# Nanobody variants against a HicB family antitoxin

The target is the type II toxin-antitoxin system HicB family antitoxin from Conchiformibius steedae.

Target sequence: MDTELNIMMHHPADYTISIKREVIEGELVFVARVAELPDLEDYGSDYREAYELICETIELSQAAFIQQDNIFPMPQKYTQAKPQAAQLDYALT

Starting nanobody, numbered sequentially along the chain: QVQLVESGGGLVQAGGSLRLSCAASGSRRSFIEMGWYRQAPGKQRELVAAILLGTFINYADSVKGRFTLSRDNAKNTVYLQMNSLKPEDTAVYYCNVLLRDEYWGQGTQVTVSS

Structure prediction before any mutation:
């Protein structure tokens, strides 16, 4: 069976990941988020740990979606033809 | 260690409502899936409702339209609102969460009397 042709998996680094230093309930944390997957958040003690955790969460999430025959969101860079003018206005602010 | 604290079970008359809650602690990571299973005496444990990444909710056919699952990601808490309860809903309800491994709560009894 040609399973690899039926799996839409992408490297976690292909997703748009943001990591912000925040204070939550009096504690300094690094919050990782994914633009394509707004429900995902991971918290690290520094930027490196936050990145490593969110990447693992992306991998595990892809595996769970595949197991349930659900389509996992693609990285935005593969789904967009090119930036629109509204997106450029956004970047100029 | 991930720990699950379930609450909200009890005894209710048919047609009534209950709200179950399950708070996950011991991990700051997003859980990939959170939900509820139930087991009645002499029966196999069955899915009731599960939410995948906070947006994809899967319900058992027997509870659709009566039960509502919701998730508070900031609190790592999942809620099951159970309306129009029937005696057939009587079971132990178990919280279930998935990260790398699967974790289970100790269960909370729901009893629906005629």

All structures and binding outcomes here are computer predictions, not measurements.

## CDR1 along the target's strand and helix

Versus the parent sequence, I32L+T55V is predicted to bind worse. In the parent, binder I32 in CDR1 rests against L60 and S61 of a target helix, while binder T55 in CDR2 only grazes target D39. The variant cannot be placed on the target with confidence, so there are no new contacts to compare. One swap moves a side-chain branch and the other removes a hydroxyl, and either could be responsible.

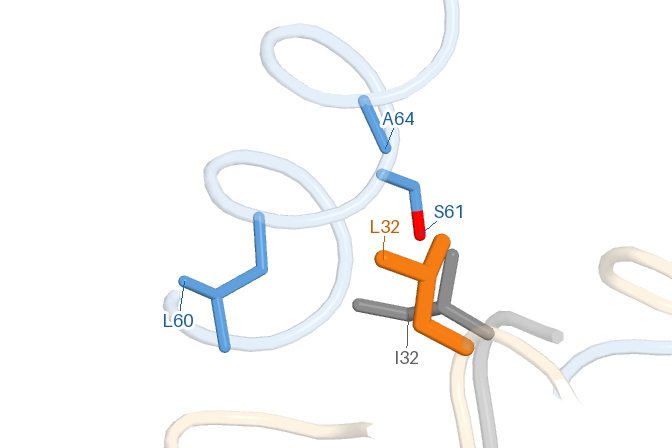
Binder I32L near target L60, S61 and A64, with the old side chain in gray, the new one in orange and target residues in blue. Only one of the repeated predictions is pictured each time, with dashes for its possible hydrogen bonds; only those that persist from model to model count as bonds in the text.

If the binder takes on R29M, its engagement with the target will likely be impaired. Binder R29 forms salt bridges with target D42 and E56, lies against D42 and L53, and hydrogen-bonds to T57 and the L53 backbone. With methionine, no reliable arrangement of the complex emerges. Methionine is long and flexible but lacks the charge and hydrogen-bond donors that this acidic site appears to need.

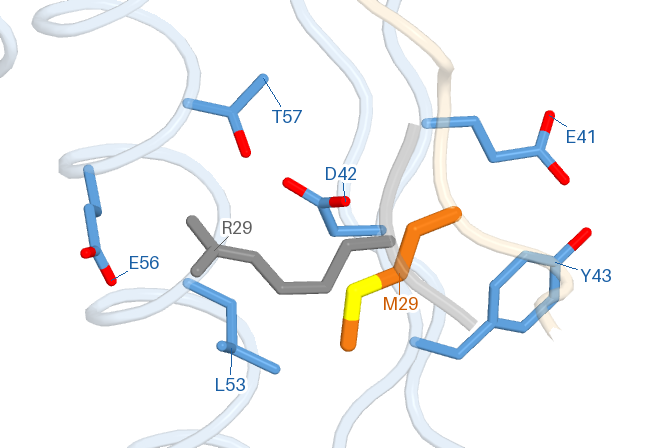
Binder R29M with target D42, L53, E56 and T57.

Once S30T is introduced, the predicted interaction strengthens. Binder S30 touches target L40 and hydrogen-bonds with the E41 backbone and, through its own backbone, with D42. Threonine keeps all of this and adds a hydrogen bond to the target's D39 backbone. It plausibly helps by retaining the hydroxyl while its methyl group fills space and restricts the side chain's motion. S30T enters the parent sequence.

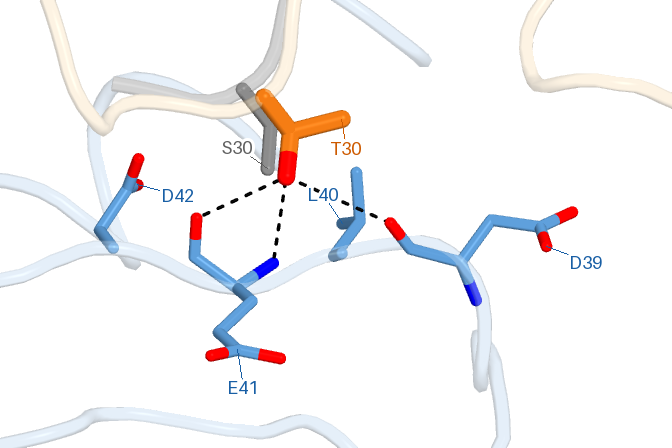
Binder S30T beside target D39, L40, E41 and D42.

In predicted binding, the E33T variant is impaired. Binder E33 hydrogen-bonds to Q68 on the target helix, whereas threonine hardly reaches that residue. The shorter side chain probably cannot span the gap, and the parent keeps its glutamate.

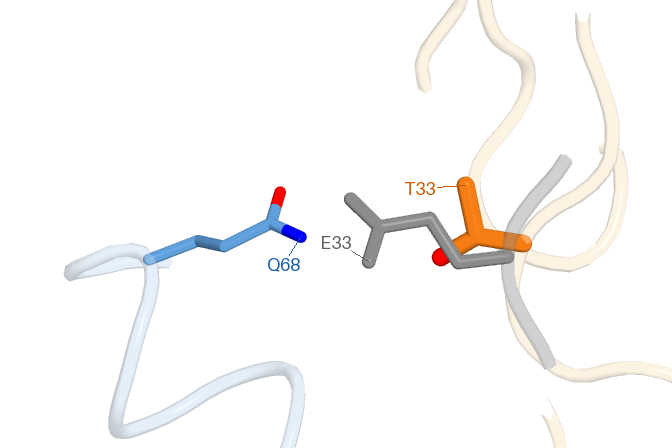
Binder E33T and target Q68.

Per the model, binding after I32T moves neither clearly up nor down. Threonine sits against target L60 and S61, as isoleucine does. Elsewhere, binder R28 gains a backbone hydrogen bond with target Y43, binder N73 bonds to the target's D39 backbone as T30 lets go of it, and binder L99 settles against target L60. Threonine and isoleucine both branch at the beta carbon, so shape may matter more here than hydrophobicity. With no clear gain, I32 stays.

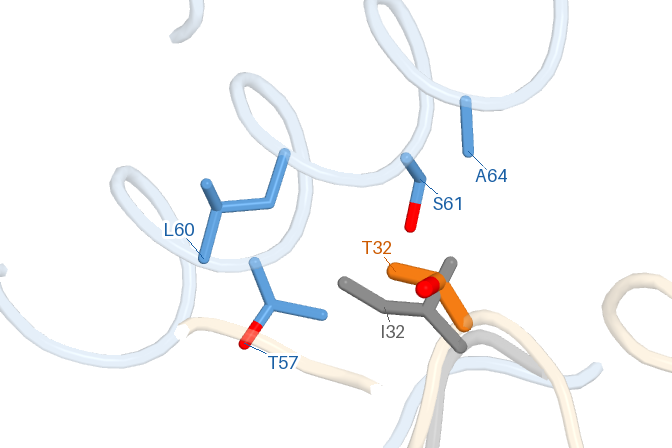
Binder I32T with target T57, L60, S61 and A64.

Compared with the parent sequence, F31I is expected to bind better. Neither side chain at this CDR1 position makes lasting contact with the target. Next door, binder T30 gains contact with target T57 while losing its bond to the D39 backbone and its backbone-to-backbone bond with E41. Binder R100 also comes to lie against target E56 and L60. The benefit seems indirect, perhaps a change in how the loop sits. F31I is carried forward.

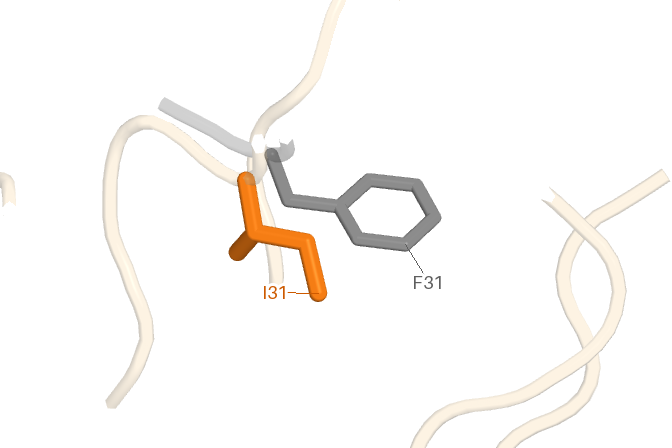
Binder F31I, with no target residue near enough to be drawn.

If the binder reverts through T30S, its engagement will likely be impaired. Serine retains the contact with target L40 and the hydrogen bonds to E41 and D42, but loses the contact with T57. Threonine's methyl group therefore seems to contribute useful packing, and T30 remains.

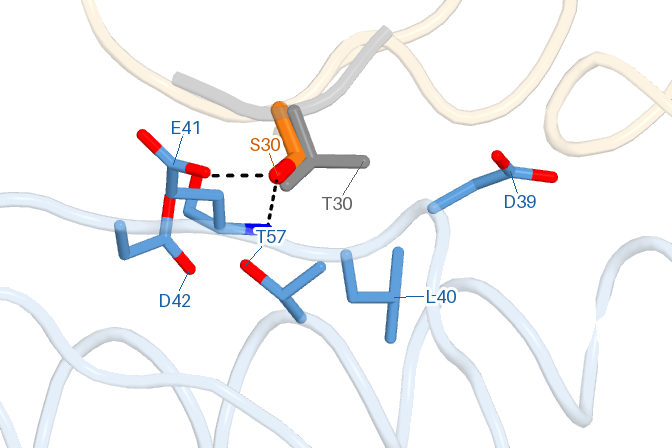
Binder T30S with target L40, E41, D42 and T57.

Once R29G+I32V is introduced, the modelled interaction weakens. Glycine gives up the arginine's salt bridges and hydrogen bonds and only brushes target E41, D42 and Y43, while valine still meets target L60 and S61. Binder R100 shifts from target L60 toward L53 and forms a salt bridge with D42, and binder T30 trades its backbone bond to D42 for one to E41. Losing R29 is the likelier cause, although the swaps are not separated.

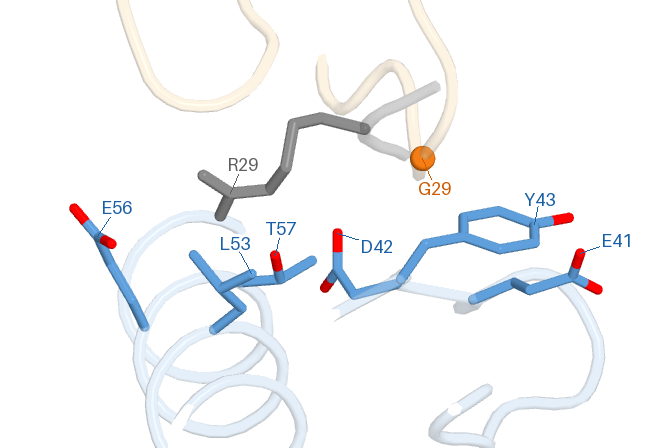
Binder R29G with target E41, D42, Y43, L53, E56 and T57.

As for binding, the R29L+L99D variant is predicted to be impaired. Leucine at binder position 29 holds no stable contact with the target. Nor does aspartate at 99 in CDR3, where leucine had only skimmed target L60. Binder R100 again leaves L60 and pairs with target D42, and binder I32 gains contact with target T57, but T30 loses its hold on T57 and its backbone bond to D42. R100 apparently cannot fully stand in for R29, though the added negative charge may also count against this variant.

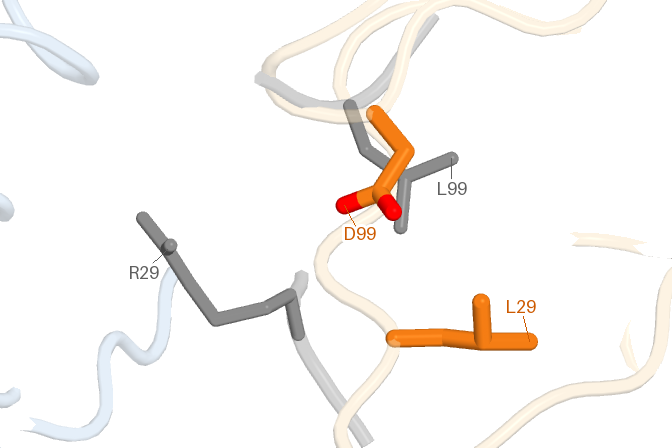
Binder R29L+L99D, with the old binder laid onto the new pose and no target residue close enough to be drawn.

## CDR2 at the target's L40 and F65

According to the model, binding after the binder swap L53Q moves sharply downward. This CDR2 leucine nestles against target L40 and F65, and with glutamine the complex has no dependable predicted geometry. A polar amide is probably a poor partner for these hydrophobic side chains.

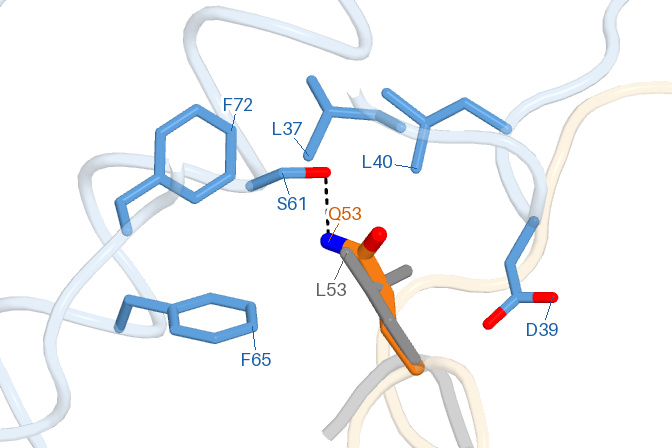
Binder L53Q among target L37, D39, L40, S61, F65 and F72.

Versus the parent sequence, binder L53A is predicted to bind far worse. Again the model cannot settle on a placement. Alanine is nonpolar but presumably too small to bridge target L40 and F65. Together with the glutamine result, this suggests that the site needs both bulk and hydrophobicity, so the binder keeps L53.

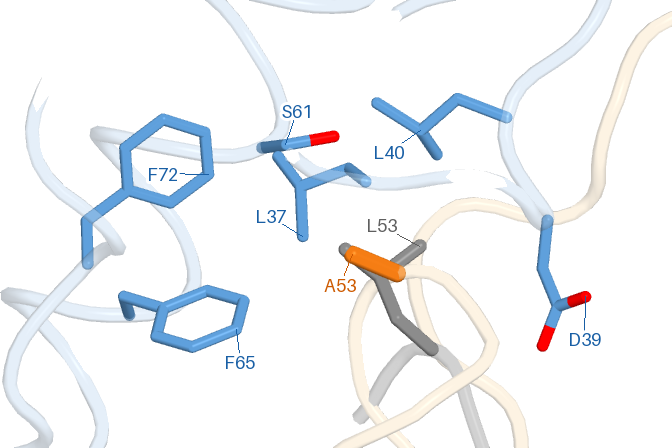
Binder L53A among target L37, D39, L40, S61, F65 and F72.

## CDR3 and the edges of the interface

If the binder takes on L99Q, its engagement will likely be enhanced. Both side chains make only glancing contact with target L60. Elsewhere, binder R29 loses its salt bridge to target D42, and binder L52 loses contact with target Q68. The contacts do not explain the gain. L99Q joins the parent sequence.

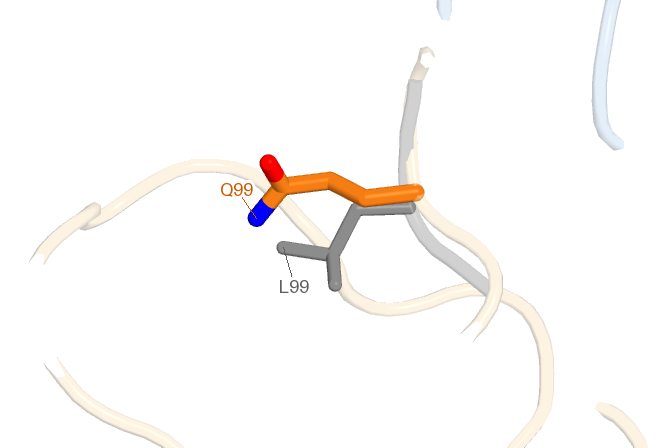
Binder L99Q, with no target residue within drawing distance.

With G54N+R100E introduced, the computed interaction strengthens. In CDR2, glycine scarcely meets target D39, whereas asparagine lies against it and forms a hydrogen bond. In CDR3, glutamate gives up the arginine's salt bridge with target E56 and most of its contact with E56 and L60. Meanwhile, binder R29 regains its salt bridge with target D42. The new amide could help, as could leaving the acidic site to R29, but neither swap is tested alone. Both are carried forward.

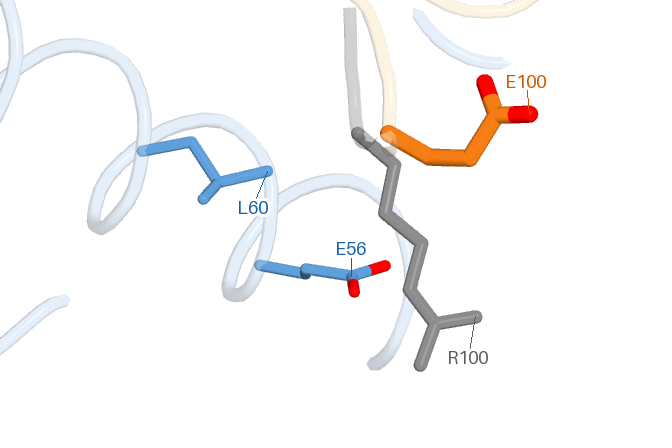
Binder R100E with target E56 and L60.

## CDR1 around the target's D42 and T57

In terms of predicted binding, the R29Y variant is severely impaired. Of the arginine's contacts, tyrosine keeps only the one against the side of target L53, and the salt bridges and hydrogen bonds disappear. Binder R28 gains hydrogen bonds to the target's Y43 backbone but loses its salt bridge with E27. A rigid, neutral ring seems unable to replace a flexible, positive side chain between target D42 and E56.

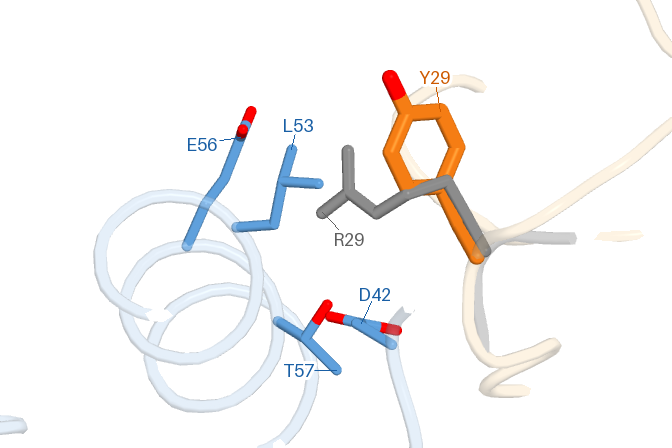
Binder R29Y with target D42, L53, E56 and T57.

Per the model, binding after T30I moves steeply downward. Isoleucine still touches target L40 and T57, but the hydrogen bonds to D42 and the E41 backbone are gone. Binder L53 also shifts its contact from target D39 to L37. Isoleucine has threonine's branching with more bulk and no hydroxyl, which suggests that packing here is not enough without the polar bonds.

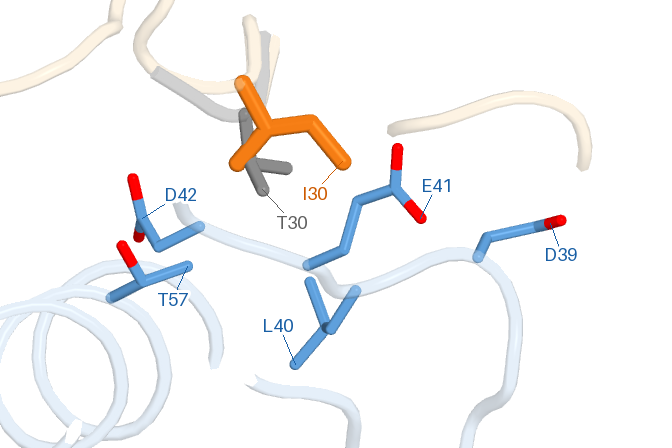
Binder T30I with target L40, E41, D42 and T57.

Against the parent sequence, R29L+N54S is expected to bind worse. Leucine lies against target D42 and L53 but makes none of the arginine's polar interactions. Serine still hydrogen-bonds to target D39, though less snugly seated than asparagine. Binder R28 gains a backbone bond with target Y43, while binder E100 ends up near the like-charged target E56. The loss of R29 is the probable cause, in line with its other replacements, but N54S may contribute.

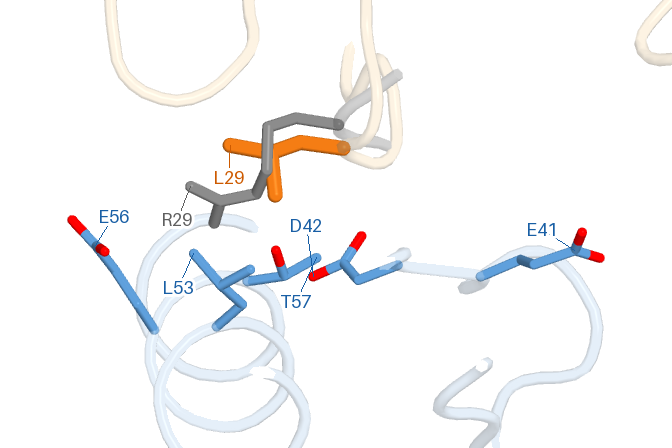
Binder R29L with target E41, D42, L53, E56 and T57.

If the binder takes on I32L alone, its engagement will likely be greatly impaired. Isoleucine now meets target T57, L60 and S61, and leucine keeps only L60 and S61. The visible change is small for so large a drop. Since threonine is tolerated in an earlier parent and leucine is just as hydrophobic as isoleucine, beta branching may be what fits against this helix.

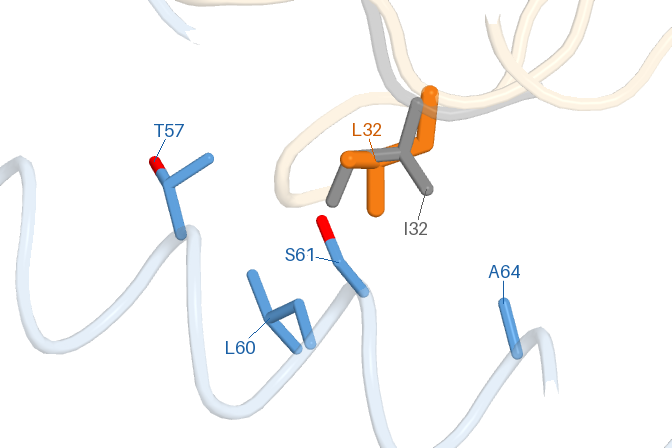
Binder I32L with target T57, L60, S61 and A64.

## What the target wants from a binder

The best design carries S30T+F31I+G54N+L99Q+R100E. It is predicted to bind far better than the starting nanobody, with a confidently modelled interface.

Final sequence: QVQLVESGGGLVQAGGSLRLSCAASGSRRTIIEMGWYRQAPGKQRELVAAILLNTFINYADSVKGRFTLSRDNAKNTVYLQMNSLKPEDTAVYYCNVLQEDEYWGQGTQVTVSS

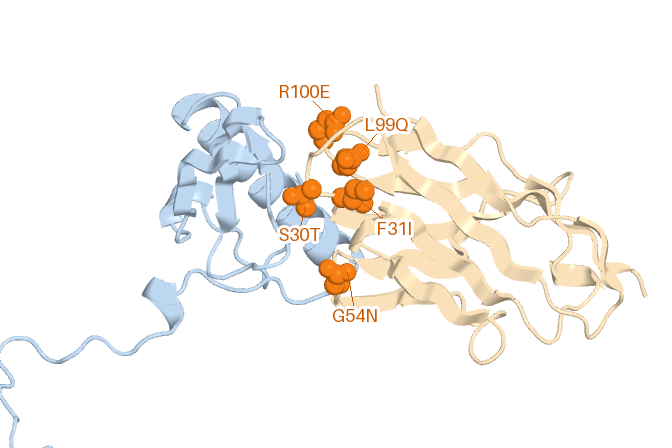
The whole final complex, with the target in pale blue, the binder in pale orange and side chains that differ from the start as orange spheres.

The predictions favor an interface carried by CDR1 and CDR2. In CDR1, they favor arginine at binder position 29 for target D42 and E56, and threonine at 30 to combine hydrogen bonding along E41 and D42 with packing against L40 and T57. Position 32 appears to suit a beta-branched side chain against the target helix, and 33 a polar one long enough to reach target Q68.

In CDR2, the predictions favor a bulky hydrophobic residue at binder position 53, against target L40 and F65. Binder L52 and F56 also contact F65, and binder R28 pairs with target E27, but these are never varied. Binder I31 and Q99 are favored despite little direct contact. N54, which bonds to target D39, and E100 are supported only as a pair.

The predictions argue against neutral replacements for binder R29, serine or isoleucine at 30, leucine at 32, a shortened side chain at 33, and a small or polar residue at 53.